# Designing a minibinder against a polymer-forming cytoskeletal family protein

How does a small protein hold on to a surface built mostly of strands? At this site greasy side chains sit among polar ones, and the backbone offers hydrogen-bonding groups of its own. A binder has to cover the grease, give the polar groups partners, and still keep its own fold.

The target is a polymer-forming cytoskeletal family protein from Bacteriovoracales. Its relatives assemble into filaments in bacteria. Every structure and outcome below is computed, not measured in a laboratory.

Target sequence: MAEYIEIKQQEFSFFGKGSSITGKFNLRGTTRLSSSVEGELTMTDSSDLTIETEGQFLGTINCHNVEIHGRFSGKINATGKVTIFPSAFVKGELIARSINIGPGASVNINGHTLEK

Starting binder, a 72-residue minibinder: ENYMKIIIPYIKELFKKGKLAGAEIVFLGEDYVLQIFQLKNGKEELHLLDPNDPLEEINKKMKEFVEKILKQ

Here is the predicted structure of the unmutated complex.
Amino acid sequence: MAEYIEIKQQEFSFFGKGSSITGKFNLRGTTRLSSSVEGELTMTDSSDLTIETEGQFLGTINCHNVEIHGRFSGKINATGKVTIFPSAFVKGELIARSINIGPGASVNINGHTLEK
Amino acid sequence: ENYMKIIIPYIKELFKKGKLAGAEIVFLGEDYVLQIFQLKNGKEELHLLDPNDPLEEINKKMKEFVEKILKQ
């Protein structure tokens, strides 16, 4: 039996401000993260995922597109584009169709888009 | 061998020197990595990288490309 949180709001999903949350999350619909989240997050549709400026994520993200304004460390498996904004700090491995990097972003990326 | 560790510092240098409005890295299978540089002067410059080249060759080609942009 898998544990997950499903939020069926049309406009957003969020995790509480000022909180640290650990778990496995299966989300749909436009999602914004403004808190500290650790674990595995899977977007079950092709909705945009945004790590807001005050958000932090540690672990694995599975998504289509993701915008990173805040902090990320770990692995992203994106079927589309990863956009890294000027305020962002990104460390780890990014698998994506493309990676867009804005001015001033702090990026320390290992790996590549395809296995072998 | 991680060519990303070579190209990211060059991209950061171009941002620091005020030449870029944006950069995009497009991964085209195992054979090509396309870099799209949106320059602040309105131009778009493309650099095609062979990820199977030796890292020394990748660095040399990136350096030459970056020098070309810095002269614009």

On the target, the site's strands supply K81, S98 to I101 and V107 to H112, while loops add A96, R97, G102, P103, A105 and T113. The binder meets them mainly with helix 1 and strand 1. Each round makes its mutations on the parent, the best design so far, and a variant that ranks better becomes the next parent.

1. Does K12R + A23I + F27W strengthen the binding of the binder to the target? No, binding is predicted to get weaker, and the parent stays. In the parent, the K12 side chain on helix 1 hydrogen-bonds to the backbone of target V107. On strand 1, A23 pairs backbone to backbone with I101. In the loop that follows, F27 pairs the same way with R97 and rests against I99 and T113. The variant's modelled pose is too uncertain to show what replaces these contacts. All three new side chains are larger, so crowding is a possible cause, but the round cannot say where.

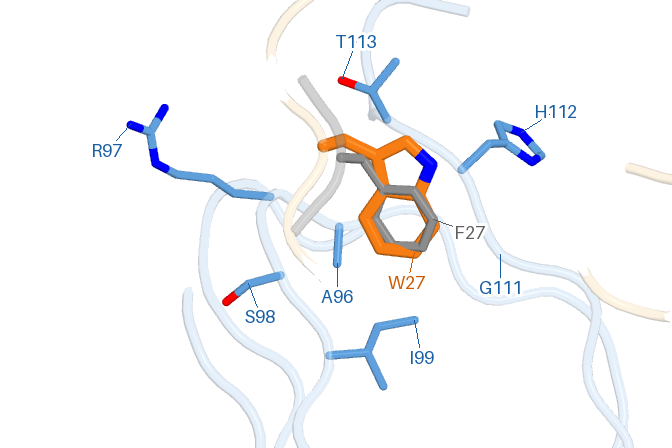
Binder mutation F27W beside target residues R97, I99 and T113 (blue), with the old side chain in gray and the new one in orange. Only one of the repeated predictions is pictured each time, with dashes for its possible hydrogen bonds; a bond that most other predictions lack is treated as absent in the text.

2. Is E24V favourable or unfavourable for binding? Unfavourable, by prediction, so the parent is unchanged. E24 on strand 1 forms a salt bridge with target K81 and a hydrogen bond with S98, and also lies against S98. The variant has no dependable pose, but valine carries no charge and cannot make either polar contact, which probably explains the loss. With only one mutation in play, the result belongs to this position.

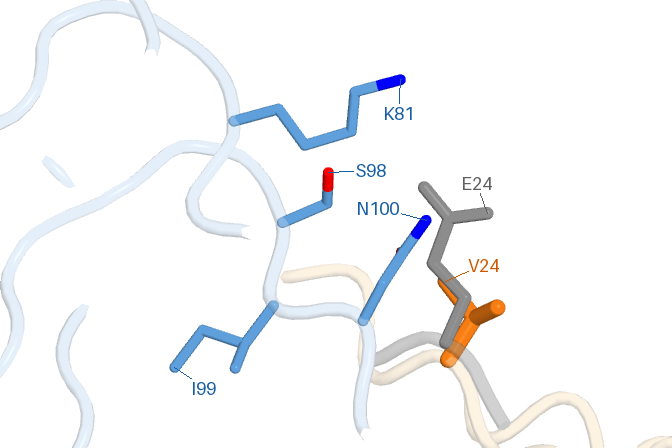
Binder mutation E24V near target residues K81 and S98.

3. In which direction does A23G + F27Y shift affinity for the target? Downward, and the predicted drop is large; the parent stays. These are again the strand position paired with target I101 and the loop position paired with R97, where the F27 ring also covers I99 and T113. Tyrosine keeps the ring but adds a polar hydroxyl, which may suit that spot poorly. Glycine at 23 could equally be at fault, and the model gives no reliable placement for either.

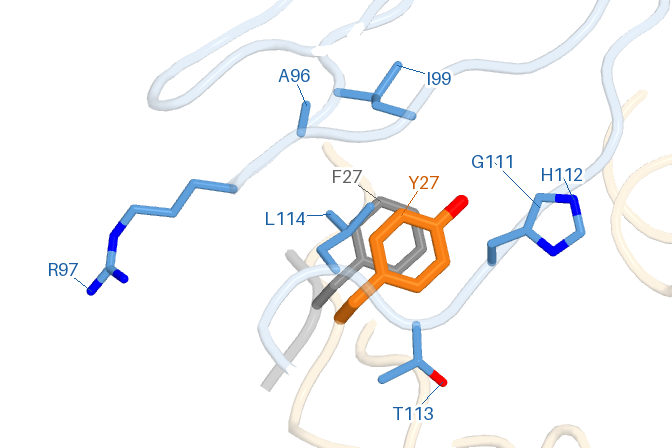
Binder mutation F27Y near target residues R97, I99 and T113.

4. Does N2Q + M4A + A23H strengthen binding? No, it is predicted to become much weaker, and the parent is kept. N2, near the start of the chain, lightly touches target N110. M4 on helix 1 brushes I99, I109 and G111, and A23 pairs with I101. The new contacts cannot be read with confidence. Alanine at 4 offers less greasy surface than methionine, and that may contribute, though the three changes cannot be separated.

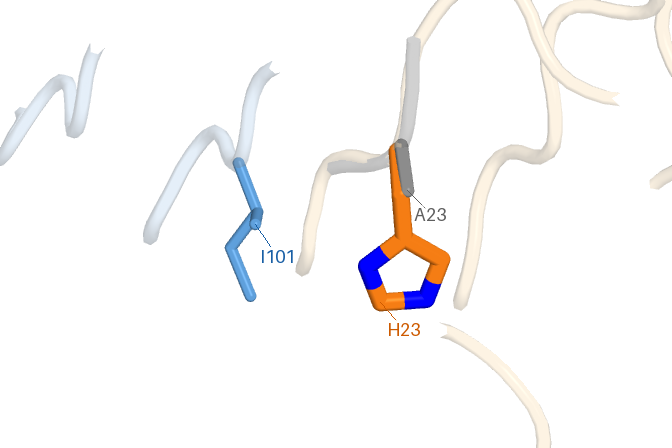
Binder mutation A23H, laid onto the earlier design's pose, near target residue I101.

5. Is Y3H + I8W + F15W + V26A favourable or unfavourable? Strongly unfavourable, according to the model, so the parent remains. Three of these residues are on helix 1: Y3 lightly touches target H112, I8 grazes I101 and V107, and F15 rests against I101, G102 and P103. V26, on strand 1, lies against S98. Two of the replacements are bulky tryptophans, which may not fit, but with four changes and no trustworthy pose the blame stays shared.

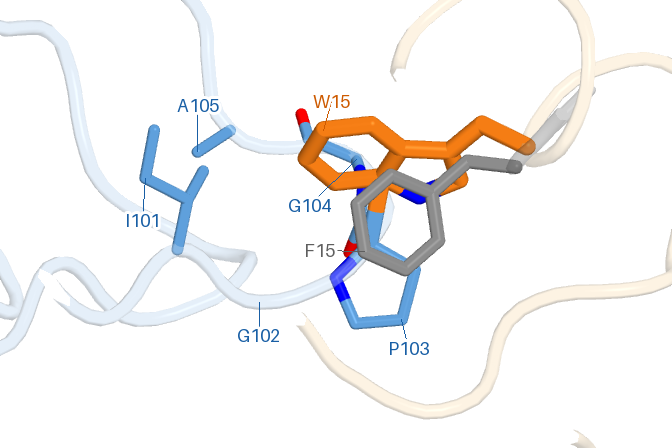
Binder mutation F15W near target residues I101, G102 and P103.

6. Which way does F15Y + G22S move affinity? Upward; affinity is expected to rise, and this variant becomes the parent. Y15 keeps the aromatic contact with target I101, G102 and P103, and its side chain gains a hydrogen bond to the backbone of I101. That added polar contact is a likely reason for the gain. S22, on strand 1, loses the light touch G22 had with I101, while the unchanged I8 now sits firmly against I101. The two mutations were not tested apart.

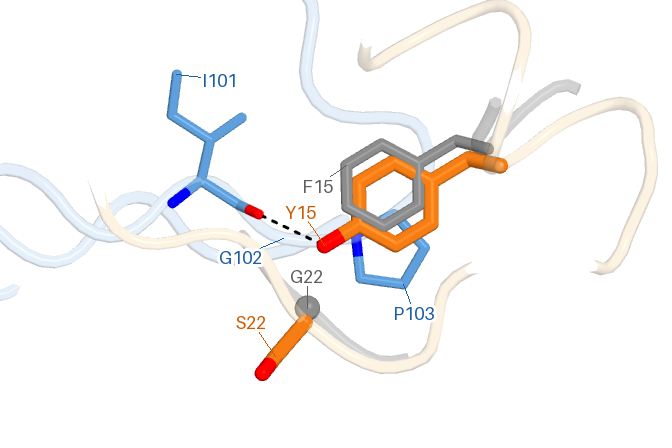
Binder mutations F15Y and G22S near target residues I101, G102 and P103.

7. Does K5N + P51V strengthen binding to the target? Yes, binding is predicted to be stronger, and both mutations carry forward. K5 on helix 1 lightly touches target N108, I109 and N110, whereas N5 keeps only a slight contact with I109. Position 51, in a loop, has no steady contact before or after. Contact at the interface thins out, if anything, so the contacts do not explain the improvement.

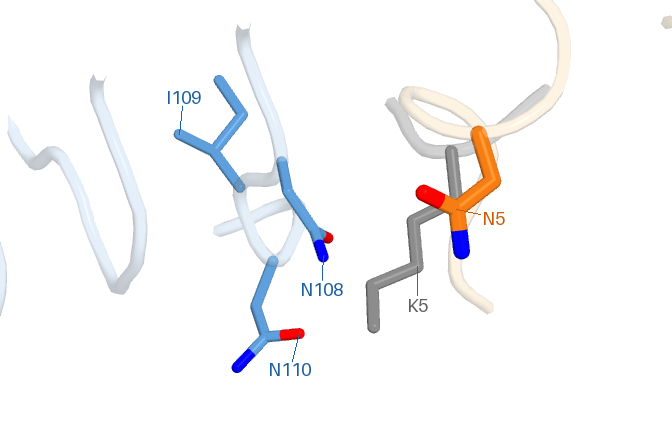
Binder mutation K5N near target residues N108, I109 and N110.

8. Is E30P + L34E favourable for binding, or unfavourable? Strongly unfavourable in the prediction, so the parent holds. E30 is in a loop and only grazes target T113. L34, on strand 2, has no steady contact with the target. Since so little touches the target here, the harm may lie in the binder's own fold: L34E puts a charge where a greasy side chain was. That is a guess, because the variant's pose is unclear and the pair is not split.

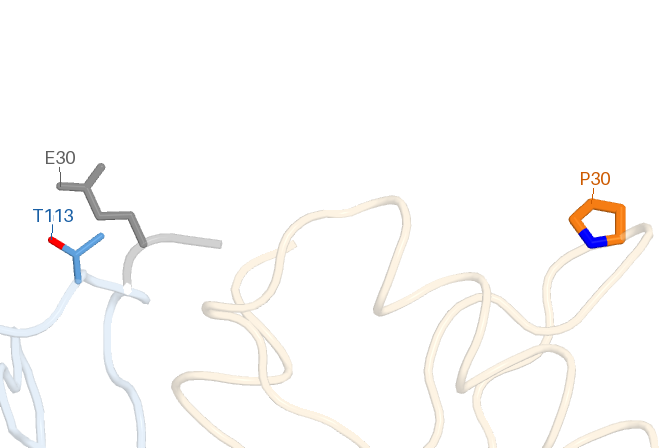
Binder mutation E30P, laid onto the earlier design's pose, near target residue T113.

9. In which direction does I36V shift affinity? Upward, by prediction, and V36 joins the parent. Position 36 is on strand 2 and has no steady contact with the target, either as isoleucine or as the slightly smaller valine. Elsewhere, the binder's N2 now rests against target N110. Whether that distant contact matters is uncertain, and nothing at position 36 itself accounts for the gain.

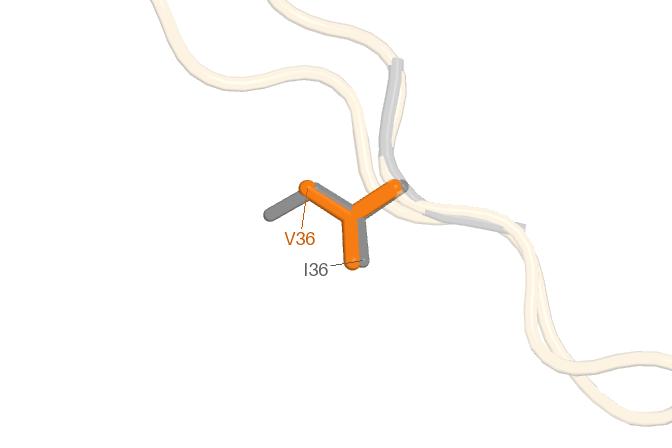
Binder mutation I36V, with no target residue close enough to be drawn.

10. Does K68S strengthen binding? No, the model expects much weaker binding, and the parent stays. K68 is on helix 2, with no steady contact to the target. The mutation replaces a long, positively charged side chain with a short, neutral one, and the variant no longer has a dependable pose. The contacts offer no explanation, yet this is a single mutation, so the predicted loss does trace to position 68.

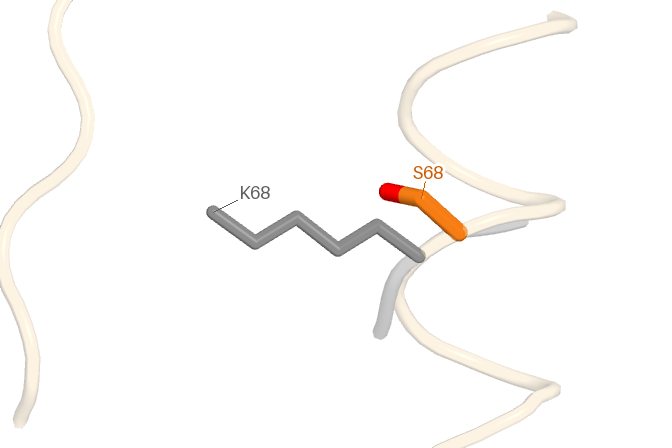
Binder mutation K68S, laid onto the earlier design's pose, with no target residue close enough to be drawn.

11. Is Y3P + E30P + L34E favourable or unfavourable? Strongly unfavourable, as computed, and the parent is kept. Y3 on helix 1 lightly touches target H112 and T113, while E30 and L34 have no steady contact in this parent. Proline at 3 gives up tyrosine's ring and hydroxyl, which may hurt. But the other two mutations also appear together in round 8, with a similarly large predicted loss, so Y3P cannot be singled out.

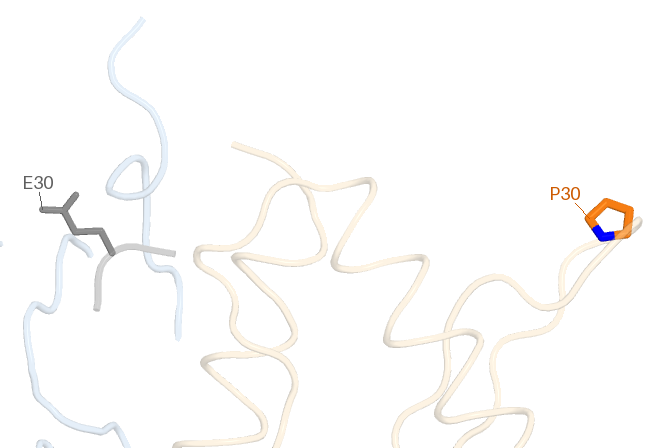
Binder mutation E30P, laid onto the earlier design's pose, with no target residue close enough to be drawn.

12. Which way does Y3L + Y15S + F27V push affinity? Downward, with a large predicted drop, so the parent survives. Y3 lightly touches target H112 and T113. Y15 rests against I101, G102 and P103 and hydrogen-bonds to the I101 backbone, and F27 covers S98 and I99 while pairing with R97. Every replacement removes an aromatic ring, and that shared loss is a reasonable suspect. The model does not place the new side chains reliably, and no one position can be blamed.

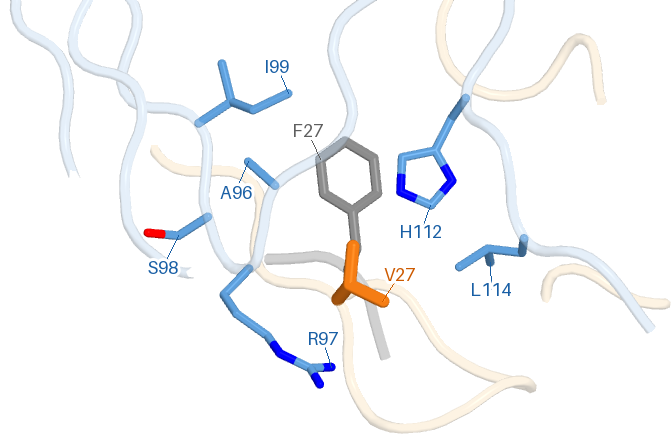
Binder mutation F27V near target residues R97, S98 and I99.

13. Does I25S strengthen the hold on the target? No, binding is predicted to weaken, and the parent stays. I25 on strand 1 pairs backbone to backbone with target I99, and S25 keeps that pairing. Other binder residues even gain contacts: the N5 side chain bonds to the backbone of I109, K12's to that of A105, and F27 rests against T113. What goes is a greasy side chain, replaced by a small polar one, and this is the likelier cause.

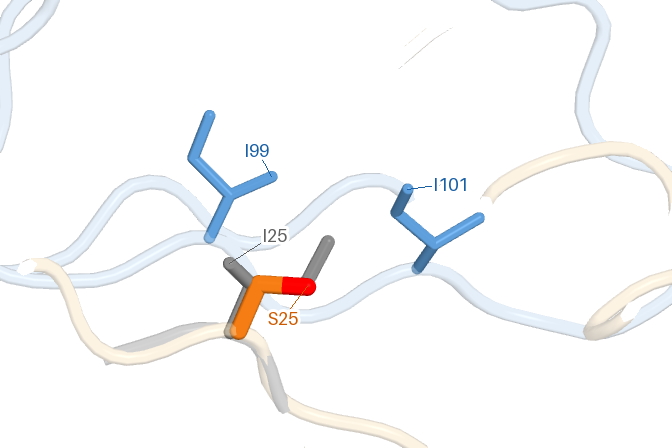
Binder mutation I25S near target residues I99 and I101.

14. Is L34E + Q35P + F37L favourable or unfavourable for binding? Favourable, the model predicts, and all three enter the parent. They are on strand 2, with no steady contact to the target before or after. Meanwhile N2 loses its contact with target N110, and V26 loses its contact with S98. The interface therefore does not explain the gain. Notice that L34E, present in two losing combinations, is now part of a better one.

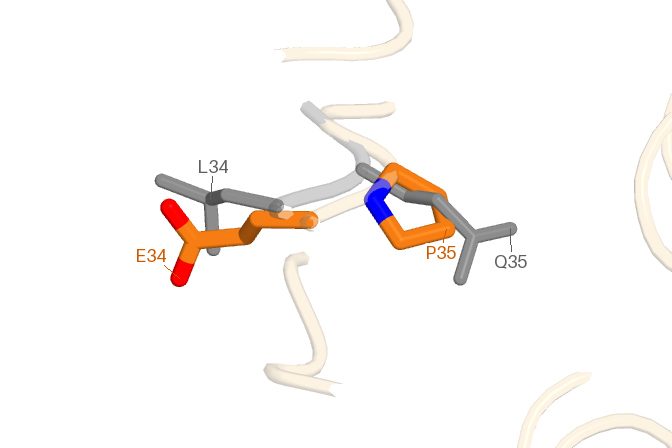
Binder mutations L34E and Q35P, with no target residue close enough to be drawn.

15. In which direction does N59D shift affinity? Neither; affinity is predicted to stay about the same, and the parent is not replaced. Position 59 is on helix 2, and neither asparagine nor aspartate makes steady contact with the target. Adding a negative charge this far from the interface would plausibly matter little.

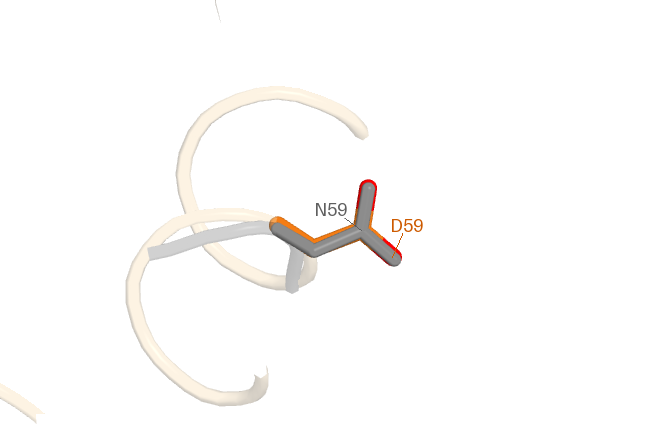
Binder mutation N59D, with no target residue close enough to be drawn.

16. Does K12M + Y15F strengthen binding? No, weaker binding is predicted, and the parent remains. M12 sits more firmly against target V107 than K12, which only brushes A105 and V107. F15 still covers I101, G102 and P103, but without the hydroxyl it loses the hydrogen bond to the I101 backbone. I8 also loses its contact with I101. The missing hydroxyl is a likely cause, though K12M may share the blame.

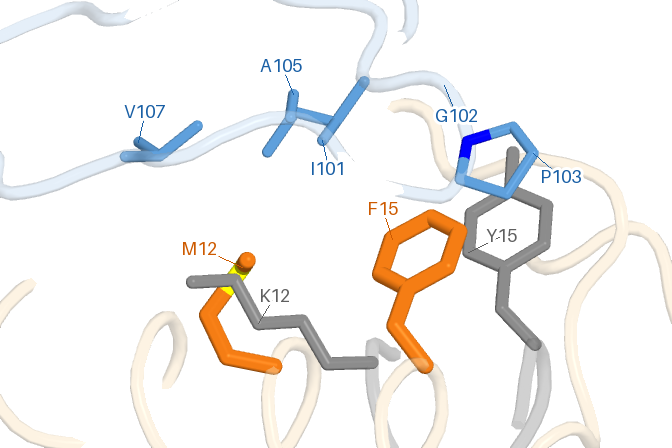
Binder mutations Y15F and K12M near target residues I101, P103 and V107.

17. Is Y15R favourable or unfavourable? Strongly unfavourable, by prediction, so the parent stays. Y15 holds I101, G102 and P103 with its ring and bonds to the I101 backbone. Arginine is long and charged, with no aromatic ring, and probably covers this greasy patch poorly. The variant's pose is uncertain, but the mutation stands alone, so the loss belongs to position 15.

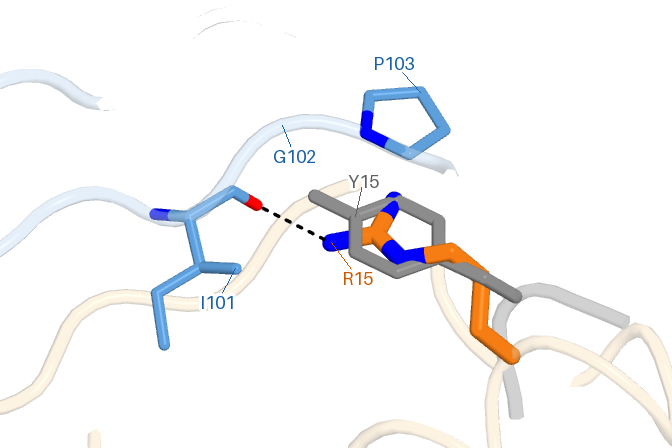
Binder mutation Y15R near target residues I101, G102 and P103.

18. Which way does Y15R + E24M move affinity? Downward, and the predicted fall is large; the parent is unchanged. Y15R alone already does this much harm. E24M also removes the charge that pairs with target K81 and the hydrogen bond to S98, a loss likely to hurt. With no reliable pose, the extra cost of E24M cannot be measured out here.

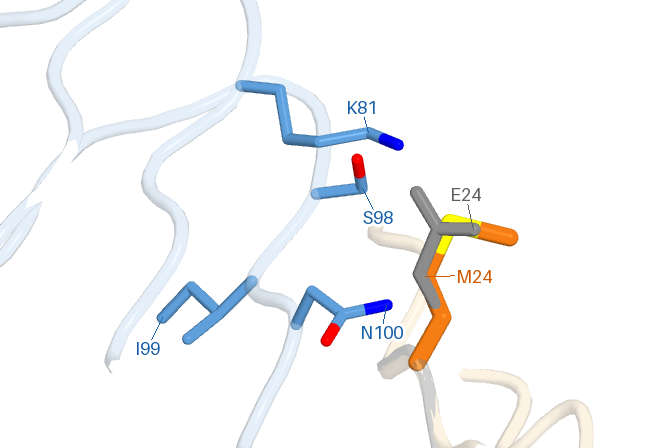
Binder mutation E24M, laid onto the earlier design's pose, near target residues K81 and S98.

19. Does E1D + L28P + E30P + N59D strengthen binding? Yes, stronger binding is predicted, and all four mutations join the parent. At the start of the chain, E1 grazes target G111 and H112, while D1 grazes N110. In the loop after strand 1, P30 gains a light touch on T113 and P28 has no steady contact. The unchanged Y3 now hydrogen-bonds through its side chain to the G111 backbone, a plausible source of the gain, while F27 loses S98. N59D looks neutral alone, so the credit probably lies with the other three, unseparated.

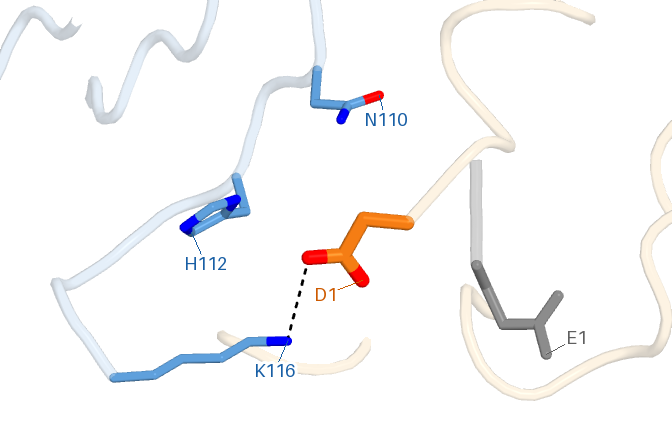
Binder mutation E1D near target residues N110 and H112.

The last parent is the best design overall, and it is predicted to bind far better than the starting one.

Final binder: DNYMNIIIPYIKELYKKGKLASAEIVFPGPDYVEPVLQLKNGKEELHLLDVNDPLEEIDKKMKEFVEKILKQ

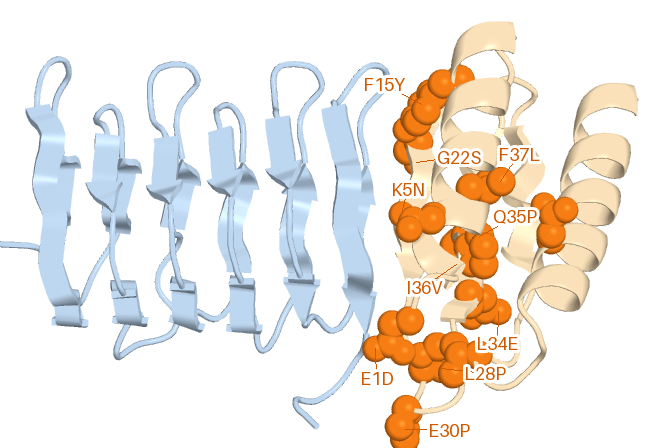
The whole final complex, with the target in pale blue, the binder in pale orange, and the side chains that differ from the start as orange spheres.

What does this target want from a binder? The predictions favor a strand laid along target residues R97 to I101, with a helix covering I101 and the stretch from I109 to G111.

Position 15 carries much of that. It favors an aromatic ring with a hydroxyl, since tyrosine covers I101, G102 and P103 and also bonds to the I101 backbone. Arginine alone is predicted to be very costly. Phenylalanine, tryptophan and serine also rank worse than tyrosine or the original phenylalanine in their rounds, but always in company.

Position 24 favors an acid, to meet K81 and S98; valine alone loses ground. Position 25 favors a greasy side chain, because serine weakens the prediction even with the backbone pairing intact.

Other lessons are softer, since the mutations came in groups. Keep phenylalanine at 27, where tryptophan, tyrosine and valine all appear in losing rounds, and a small alanine at 23, where glycine, isoleucine and histidine do. Tyrosine at 3, methionine at 4 and isoleucine at 8 also look worth keeping for their contacts in the final model.

Finally, do not ignore residues that never touch the target. K68S alone is predicted to be very harmful and I36V alone helpful, for reasons the contacts do not show. E30P and L34E fail in some combinations and appear in the best design, so judge such mutations in their context.